Designing an antibody Fv against a serine/threonine protein kinase

An aspartate stands midway along a helix, with glutamates on one side and a histidine and hydrophobic residues on the other. It marks the site considered here, on a non-specific serine/threonine protein kinase from Eupercaria fishes.

Target, possibly a single domain of the protein: MAVFKPENVEDFYEIGEVLGSGHFAQVRKVRERATGTYWAGKFLKIRKNTCSRLGLDRSRLEEEVDILHAIQHPNIITLKDVFESRAEVVLVLEL

Starting Fv: VH: QVKLVQSGAEVKKPGASVKVSCKASGYPLIYLLLAWVRQAPGQGLEWIGEIKPGIGEANYAQKFQGRATMTADTSTSTVYMELSSLRSEDTAVYYCARMRYTPRRLNVWGQGTTVTVSS VL: DIQMTQSPSSLSASVGDRVTITCQASQDISYRLNWYQQKPGKAPKLLIYYTDRLESGVPSRFSGSGSGTDYTFTISSLQPEDIATYYCQQYYNNPLTFGGGTKVEIK

Co-folded model of the target and the binder:
Amino acid sequence: MAVFKPENVEDFYEIGEVLGSGHFAQVRKVRERATGTYWAGKFLKIRKNTCSRLGLDRSRLEEEVDILHAIQHPNIITLKDVFESRAEVVLVLEL
Amino acid sequence: QVKLVQSGAEVKKPGASVKVSCKASGYPLIYLLLAWVRQAPGQGLEWIGEIKPGIGEANYAQKFQGRATMTADTSTSTVYMELSSLRSEDTAVYYCARMRYTPRRLNVWGQGTTVTVSS
Amino acid sequence: DIQMTQSPSSLSASVGDRVTITCQASQDISYRLNWYQQKPGKAPKLLIYYTDRLESGVPSRFSGSGSGTDYTFTISSLQPEDIATYYCQQYYNNPLTFGGGTKVEIK
């Protein structure tokens, strides 16, 4: 059950080591402060102007998030939290 | 292009229940988040709650907790909102709407269902 | 619950005028604010989301701005088809709450 979080990811998670990188995303190991549980944090940079091909396609991101939010299944990666800011979206996902 | 089509107008007596349907087409229901919003005559908009039809999970505004029940039938691509113990104050147009998760917004609306509660 | 205070409750303006509507939240909502247009007898229509993002297909004369508790919706040049009631709506916390609406009329 992903819950929208209006605050910074660092208020809820301790940001750890890099697990991988892609074009517009960096994946890091994060530790939930409330429980001590580890998750994957996918840090996605959002371009202000969608005419640029350098930023993440926001439409594709939104569709992917909608699907992950809507589904609970043992064989589908769990979306724990989403942190939204003016320039960045952070997805907290199952390791 | 999600399209939402709601059931027809209802007239009910105080104390009764009403069940409004919302049929989704153009996208699989199991991937949607749907909200219910009502509008009393001449009044503003009031959020009732939301449902994830794929898992049947619903969240309700505290005001409606215990009176509102949202369910989904994925085989007919339809969600339902039932409101019990009706009062005259429940007279309103009831809308279902597709909610995008982030940024959270109601971007597609059904046509509305008028529910009139009168003695 | 977060209360949304919208002003003015109604206004009347001429075609071509700049129209400004404000919305004040009872607490910081950190840009989590949308604007909807509703014409008589119709469902609301999303115009602006996340403070200043224009929904696809919405004319560029509509815009939004603000931060914290104070948000503004602007129609840069009012058109006859803009006669409607406009609502702000926060999504910072559940329950989602709407402003009381602003009815816009043409003189």
């Amino acid at each position: 059950m992903a819950v929208f979080k209006p605050e910074n990811v660092e208020d809820f998670y301790e940001i750890g080591e890099v697990l991988g990188s892609g074009h517009f995303a960096q994946v890091r190991k994060v530790r939930e402060r409330a429980t001590g549980t580890y998750w994957a944090g996918k840090f996605l940079k959002i371009r202000k102007n969608t005419c640029s091909r350098l930023g993440l396609d926001r439409s594709r991101l939104e569709e992917e998030v909608d699907i992950l939010h809507a589904i609970q299944h043992p064989n589908i990666i769990t979306l724990k939290d989403v942190f939204e800011s003016r320039a960045e979206v952070v997805l907290v996902l199952e390791l | 292009q999600v399209k939402l089509v709601q059931s027809g107008a209802e007239v009910k007596k105080p104390g009764a229940s009403v069940k409004v349907s919302c049929k989704a087409s153009g996208y699989p229901l199991i991937y949607l988040l749907l909200a219910w919003v009502r509008q009393a005559p001449g009044q503003g908009l009031e959020w009732i709650g939301e449902i994830k039809p794929g898992i049947g999970e619903a969240n309700y505004a505290q005001k409606f907790q215990g009176r509102a029940t949202m369910t989904a039938d994925t085989s007919t691509s339809t969600v339902y909102m039932e409101l019990s113990s009706l009062r005259s104050e429940d007279t309103a147009v009831y809308y279902c709407a597709r909610m995008r998760y982030t940024p959270r917004r109601l971007n597609v609306w059904g046509q509305g269902t008028t529910v009139t509660v009168s003695s | 619950d977060i209360q949304m205070t919208q002003s003015p409750s109604s206004l009347s303006a001429s075609v071509g005028d700049r129209v400004t509507i404000t919305c004040q939240a009872s607490q910081d909502i950190s840009y989590r604010l949308n604007w909807y247009q509703q014409k008589p007898g119709k469902a609301p229509k999303l115009l602006i989301y996340y403070t200043d993002r224009l929904e696809s297909g919405v004319p560029s004369r509509f815009s939004g701005s603000g931060s914290g508790t104070d948000y503004t919706f602007t129609i840069s040049s009012l058109q006859p088809e803009d006669i409607a009631t406009y609502y702000c709506q926060q999504y910072y916390n559940n329950p989602l709450t709407f402003g009381g609406g602003t009815k816009v009329e043409i003189k």

Every structure and binding effect below is a prediction model's plausible guess, and none has been measured. Binder residues carry the label VH or VL, and unlabelled residues belong to the target. Numbering runs sequentially along each chain and follows no antibody scheme.

At the start, VH Arg98 and VH Arg100 pair with that aspartate, Asp66, while VH Arg105 pairs with Glu62. VH Tyr101 and VH Thr102 cover Val65 and Val82, and VL meets the N-terminal loop and the stretch from Glu84 to Arg86. Each variant is built on the reference, the best design so far, and its replacements are kept only if it improves on that design.

1. VL p.Ser30Pro with VL p.Tyr50Ile is disfavored by the calculation. VL Tyr50 lies across Glu84, Ser85 and Arg86, whereas isoleucine misses Ser85, and the proline only grazes Glu7. A flat ring may cover this stretch better than a branched chain.

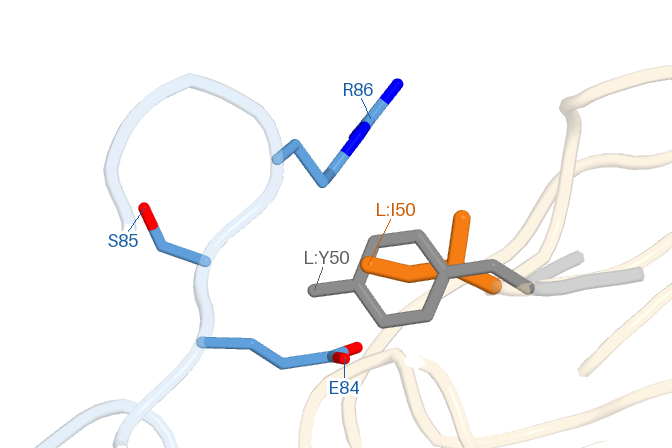
VL p.Tyr50Ile is shown with the old side chain gray, the new one orange, and target Glu84, Ser85 and Arg86 blue. Only one of the repeated predictions is pictured each time, with dashes for its possible hydrogen bonds; the text goes by what most predictions agree on, which may be fewer bonds.

2. VH p.Leu32Lys with VL p.Tyr92Asn leaves predicted binding about the same. The lysine forms salt bridges with Glu63 and Asp66, but VH Tyr27 loses its hydrogen bond to Glu63, and VL Asn92 gives up most of the contact with Pro6. Gains and losses may cancel.

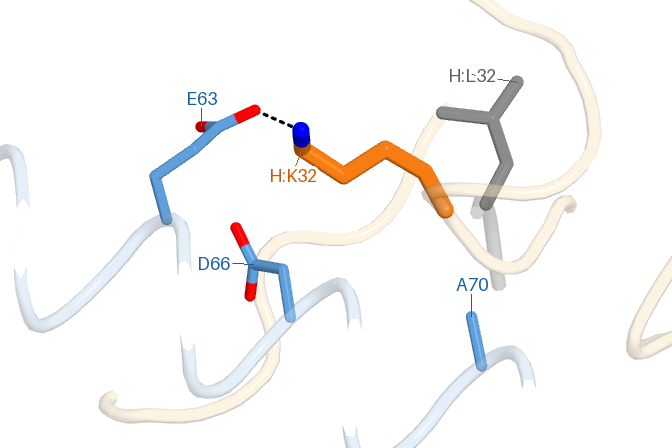
VH p.Leu32Lys is shown beside Glu63, Asp66 and Ala70.

3. VH p.Glu57Phe with VH p.Arg98Tyr is far less likely to bind, by the model, which cannot place the variant reliably. VH Glu57 only brushes Met1 in the reference, so removing the salt bridge from VH Arg98 to Asp66 is the likelier cause.

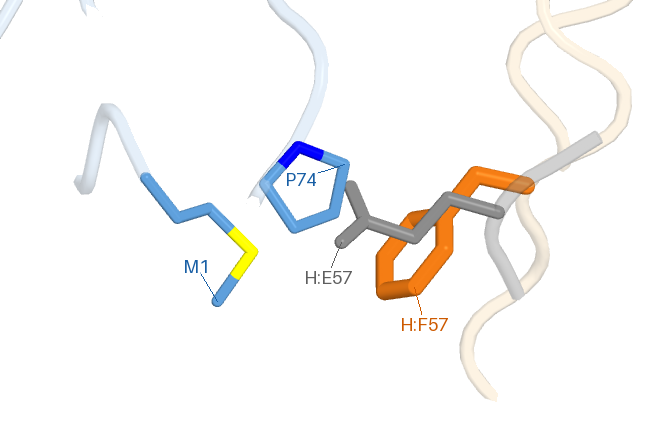
VH p.Glu57Phe appears with Met1 and Pro74.

4. With VH p.Lys52Arg and VH p.Thr102Pro, the Fv is predicted to bind more weakly. The arginine adds a hydrogen bond to His69. The proline keeps Val82 and reaches Arg58, Leu61 and Val89, but leaves Val65, while VH Tyr101 loses its backbone hydrogen bond to Asp66. Proline may distort this loop, CDR-H3.

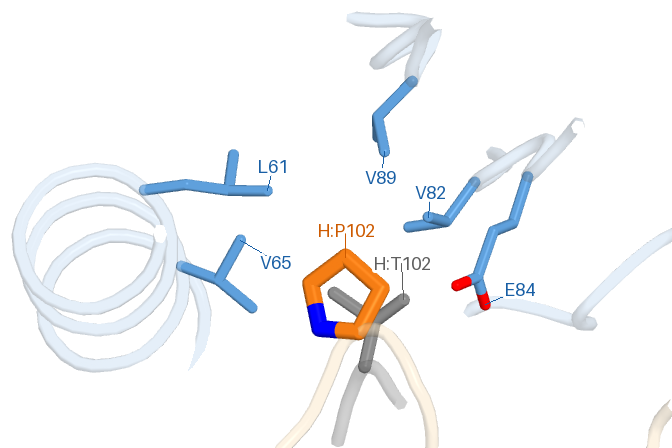
VH p.Thr102Pro is drawn with Leu61, Val65, Val82 and Val89.

5. The calculation strongly disfavors VH p.Tyr27Leu with VH p.Thr102Gly and finds no dependable binding position. Leucine cannot make the tyrosine's hydrogen bond to Glu63. Glycine has no side chain to rest on Val65 and Val82 and may also loosen the loop. Either change could be responsible.

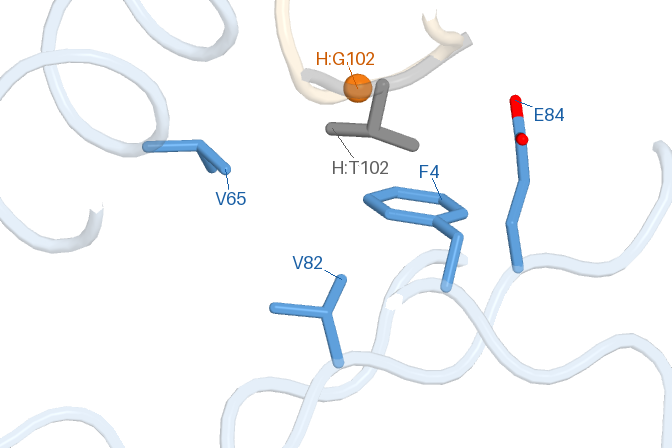
VH p.Thr102Gly is shown with Phe4, Val65, Val82 and Glu84.

6. VL p.Tyr49Gln with VL p.Tyr50Asp is predicted to bind more weakly. The glutamine loses the hydrogen bond to Arg58. The aspartate pairs with Arg86 but also sits near Glu84, where repulsion may offset the gain. A new charge has to suit all of its neighbors.

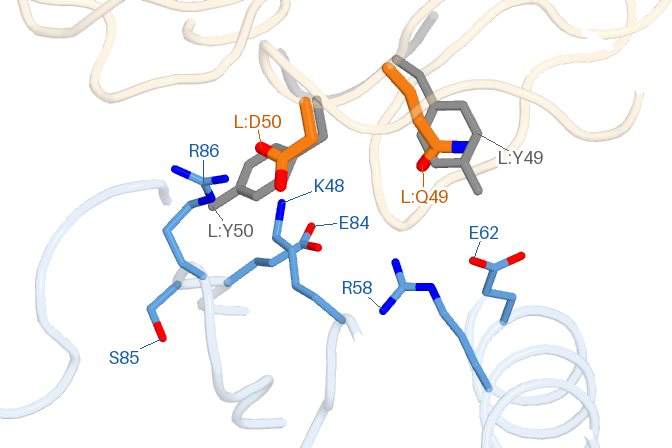
VL p.Tyr50Asp and VL p.Tyr49Gln appear with Arg58, Glu84, Ser85 and Arg86.

7. VH p.Tyr31Thr with VL p.Arg53Asn is about as likely to bind as the reference, by the model. Threonine surrenders the ring's packing against Ile67 and Ile71, while asparagine removes a positive charge from beside Arg58. Relief of repulsion may balance the lost packing, or both may matter little.

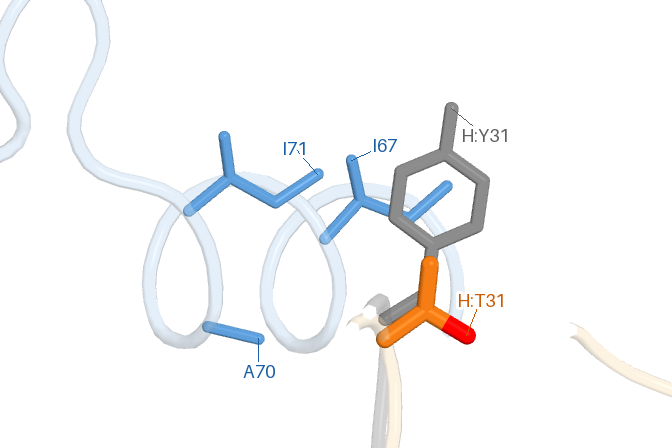
VH p.Tyr31Thr is drawn with Ile67, Ala70 and Ile71.

8. VH p.Gly54Ala with VH p.Thr102Leu is favored by the calculation and becomes the reference. Leucine keeps Val65 and Val82 and extends to Glu84 and Val89, while alanine only skims Ala70 and Ile71. Fuller coverage of the valine patch is the likelier explanation, though neither replacement is tested alone.

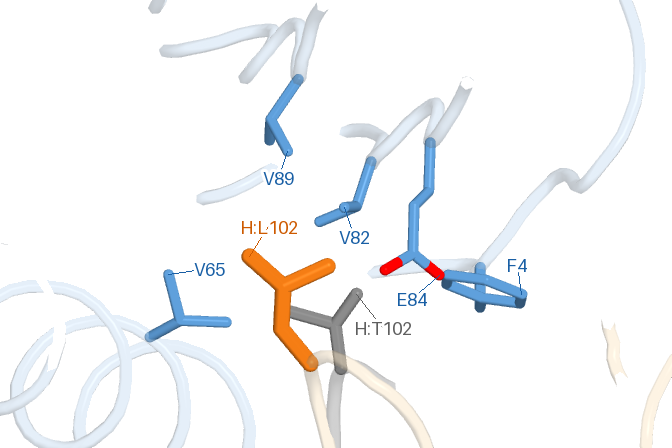
VH p.Thr102Leu is shown with Val65, Val82, Glu84 and Val89.

9. VH p.Tyr31Glu with VL p.Tyr91Trp makes little difference to predicted binding. The glutamate scarcely reaches the helix, and tryptophan keeps Phe4 while trading a hydrogen bond to Glu84 for packing. New contacts from VH Tyr101 to Val3 and Asp66 may compensate. For a second time, VH Tyr31 appears replaceable.

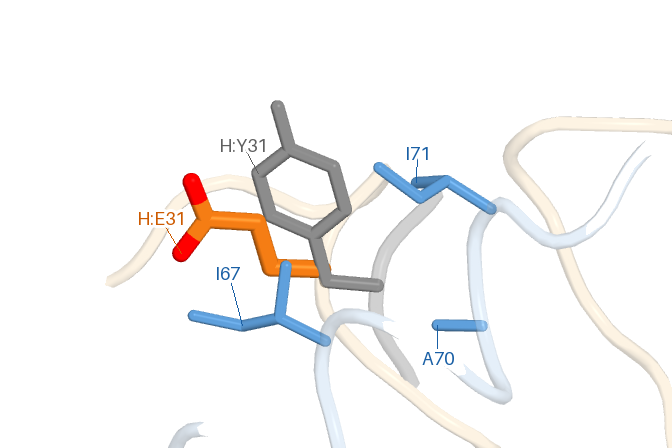
VH p.Tyr31Glu appears with Ile67, Ala70 and Ile71.

10. With VH p.Arg104Leu and VL p.Ser30Asn, the Fv is predicted to bind more tightly, and both are carried forward. The new side chains only graze Ala2 and Glu7, respectively, and VH Glu50 gains a hydrogen bond to the Met1 backbone. These modest changes do not clearly explain the result.

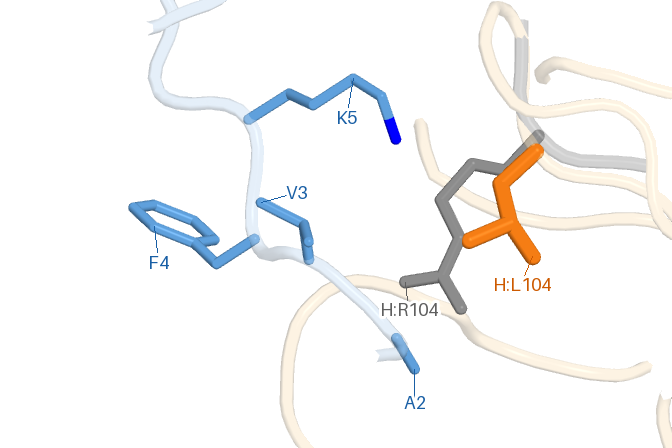
VH p.Arg104Leu is drawn with Ala2, Val3, Phe4 and Lys5.

11. VH p.Glu50Ser with VH p.Leu102Pro is strongly disfavored by the calculation. Serine loses the hydrogen bonds to the backbone of Met1 and Ala2. Proline retains Val82 and Val89 but drops Val65 and Glu84, and VH Tyr101 also leaves Val65. As in variant 4, proline seems to unsettle the loop against the helix.

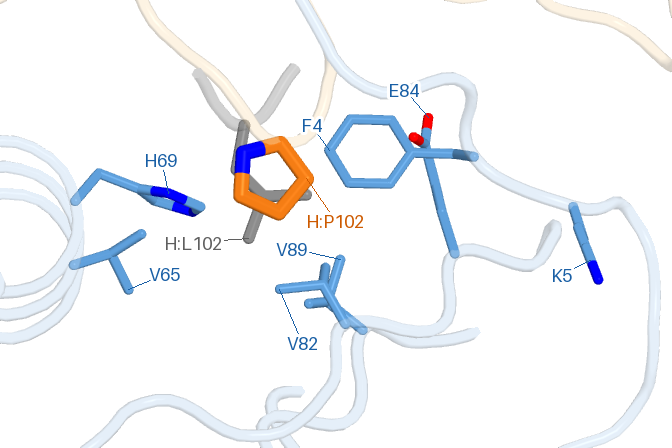
VH p.Leu102Pro is shown with Val65, Val82, Glu84 and Val89.

12. VH p.Lys52Tyr with VL p.Asn94Ser is less likely to bind, by the model. Tyrosine still hydrogen-bonds to His69, but no longer to its backbone. Serine loses a faint contact with Ala2, and VH Glu50 separates from Met1. Both variants that replace VH Lys52 fare worse, hinting that lysine fits better, although each carries another change.

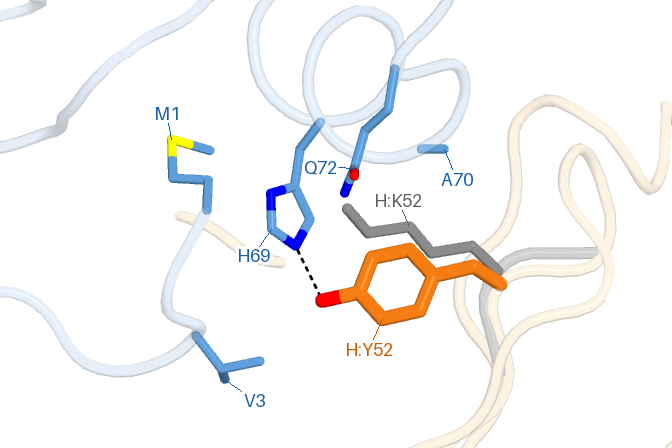
VH p.Lys52Tyr appears with Met1, His69, Ala70 and Gln72.

13. The calculation favors VH p.Pro103Tyr with VL p.Asn94Tyr, making this the new reference. VH Tyr103 rests on Glu84, like the proline it replaces. VL Tyr94 and VH Leu104 now pack against Val3, and VH Leu102 meets Glu62. Better burial of the N-terminal loop may outweigh the contacts lost from VH Glu50 to Met1 and from VH Tyr101 to Val65.

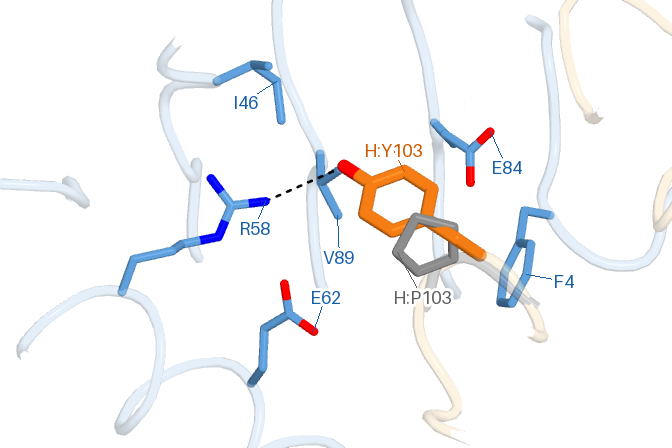
VH p.Pro103Tyr is drawn with Ile46, Arg58, Glu62 and Glu84.

14. VH p.Ala54Val with VH p.Arg105Lys is predicted to bind more weakly. Lysine preserves the salt bridge to Glu62, and valine only brushes Ala70, so the direct contacts explain little. Small shifts may contribute, since VH Tyr27 loses packing against Glu63 and VH Leu102 against Glu62.

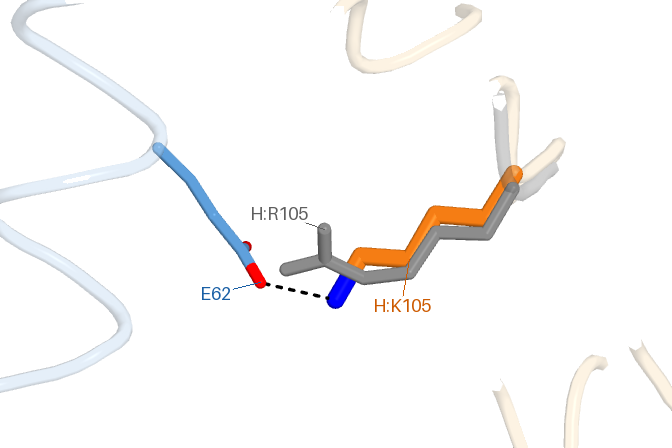
VH p.Arg105Lys is shown beside Glu62.

15. VH p.Tyr101Asp with VL p.Arg32Glu is much less likely to bind, by the model, and no reliable complex emerges. In the reference, VH Tyr101 lies against Phe4 and His69 with its backbone bonded to Asp66. VL Arg32 pairs with Glu84 and hydrogen-bonds to the backbone of Phe4 and Glu84. Both replacements probably exchange useful contacts for repulsion between acids.

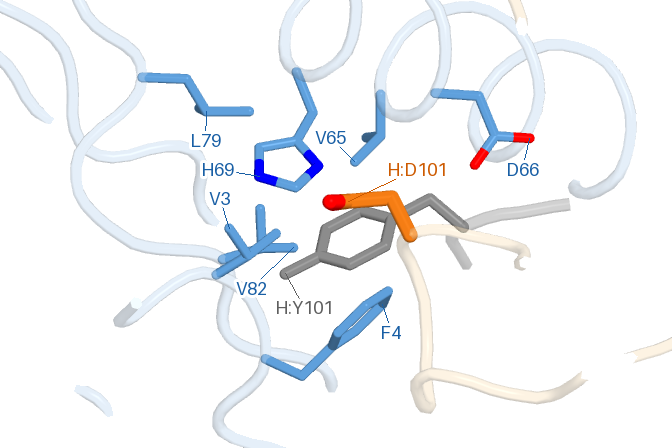
VH p.Tyr101Asp appears with Phe4, Val65, Asp66 and His69.

16. With VH p.Leu32Glu and VH p.Leu102Asp, the Fv is predicted to bind far more weakly, and its placement is uncertain. Aspartate replaces a leucine lying against Glu62 and Val65, while glutamate takes a position from which lysine reaches Glu63 and Asp66 in variant 2. The acidic helix plausibly repels both.

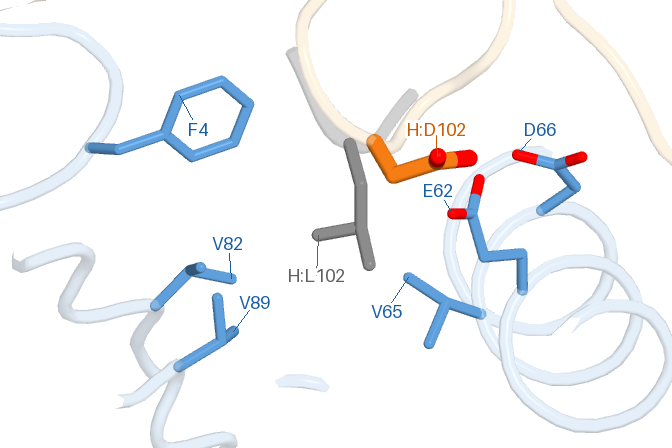
VH p.Leu102Asp, laid onto the reference's pose, is drawn with Glu62, Val65, Asp66 and Val82.

Variant 13 is the best overall, strongly favored over the start by the calculation and with a confidently predicted interface. It carries VH p.Gly54Ala, VH p.Thr102Leu, VH p.Pro103Tyr, VH p.Arg104Leu, VL p.Ser30Asn and VL p.Asn94Tyr.

Final Fv: VH: QVKLVQSGAEVKKPGASVKVSCKASGYPLIYLLLAWVRQAPGQGLEWIGEIKPAIGEANYAQKFQGRATMTADTSTSTVYMELSSLRSEDTAVYYCARMRYLYLRLNVWGQGTTVTVSS VL: DIQMTQSPSSLSASVGDRVTITCQASQDINYRLNWYQQKPGKAPKLLIYYTDRLESGVPSRFSGSGSGTDYTFTISSLQPEDIATYYCQQYYNYPLTFGGGTKVEIK

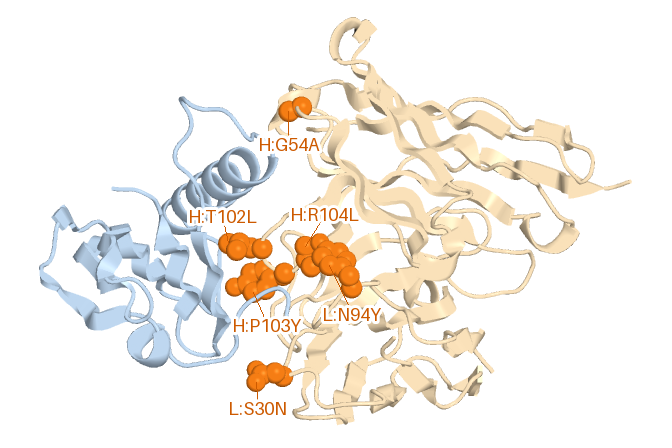
The final complex shows the target in pale blue, the binder in pale orange, and side chains that differ from the start as orange spheres.

The predictions favor a CDR-H3 that combines positive charge with hydrophobic bulk. Arginines at VH 98, VH 100 and VH 105 meet Asp66 and Glu62. Between them, an aromatic ring at VH 101 covers Phe4 and His69, and leucine at VH 102 lies against Glu62 and Val65. Leucine at VH 104 and tyrosine at VL 94 cover Val3. Around Glu84 and Arg86, the favored design uses arginine at VL 32 and tyrosines at VL 50, VL 91 and VH 103, whose rings pack without adding charge.

Because the replacements come in pairs, these preferences are inferences. VH 31 appears tolerant, while lysine at VH 52 and arginine at VH 105 seem worth keeping even over similarly charged substitutes. The predictions argue most strongly against removing the arginine at VH 98, placing glycine or proline at VH 102, and putting acidic side chains at the core positions facing Glu62, Asp66 and Glu84.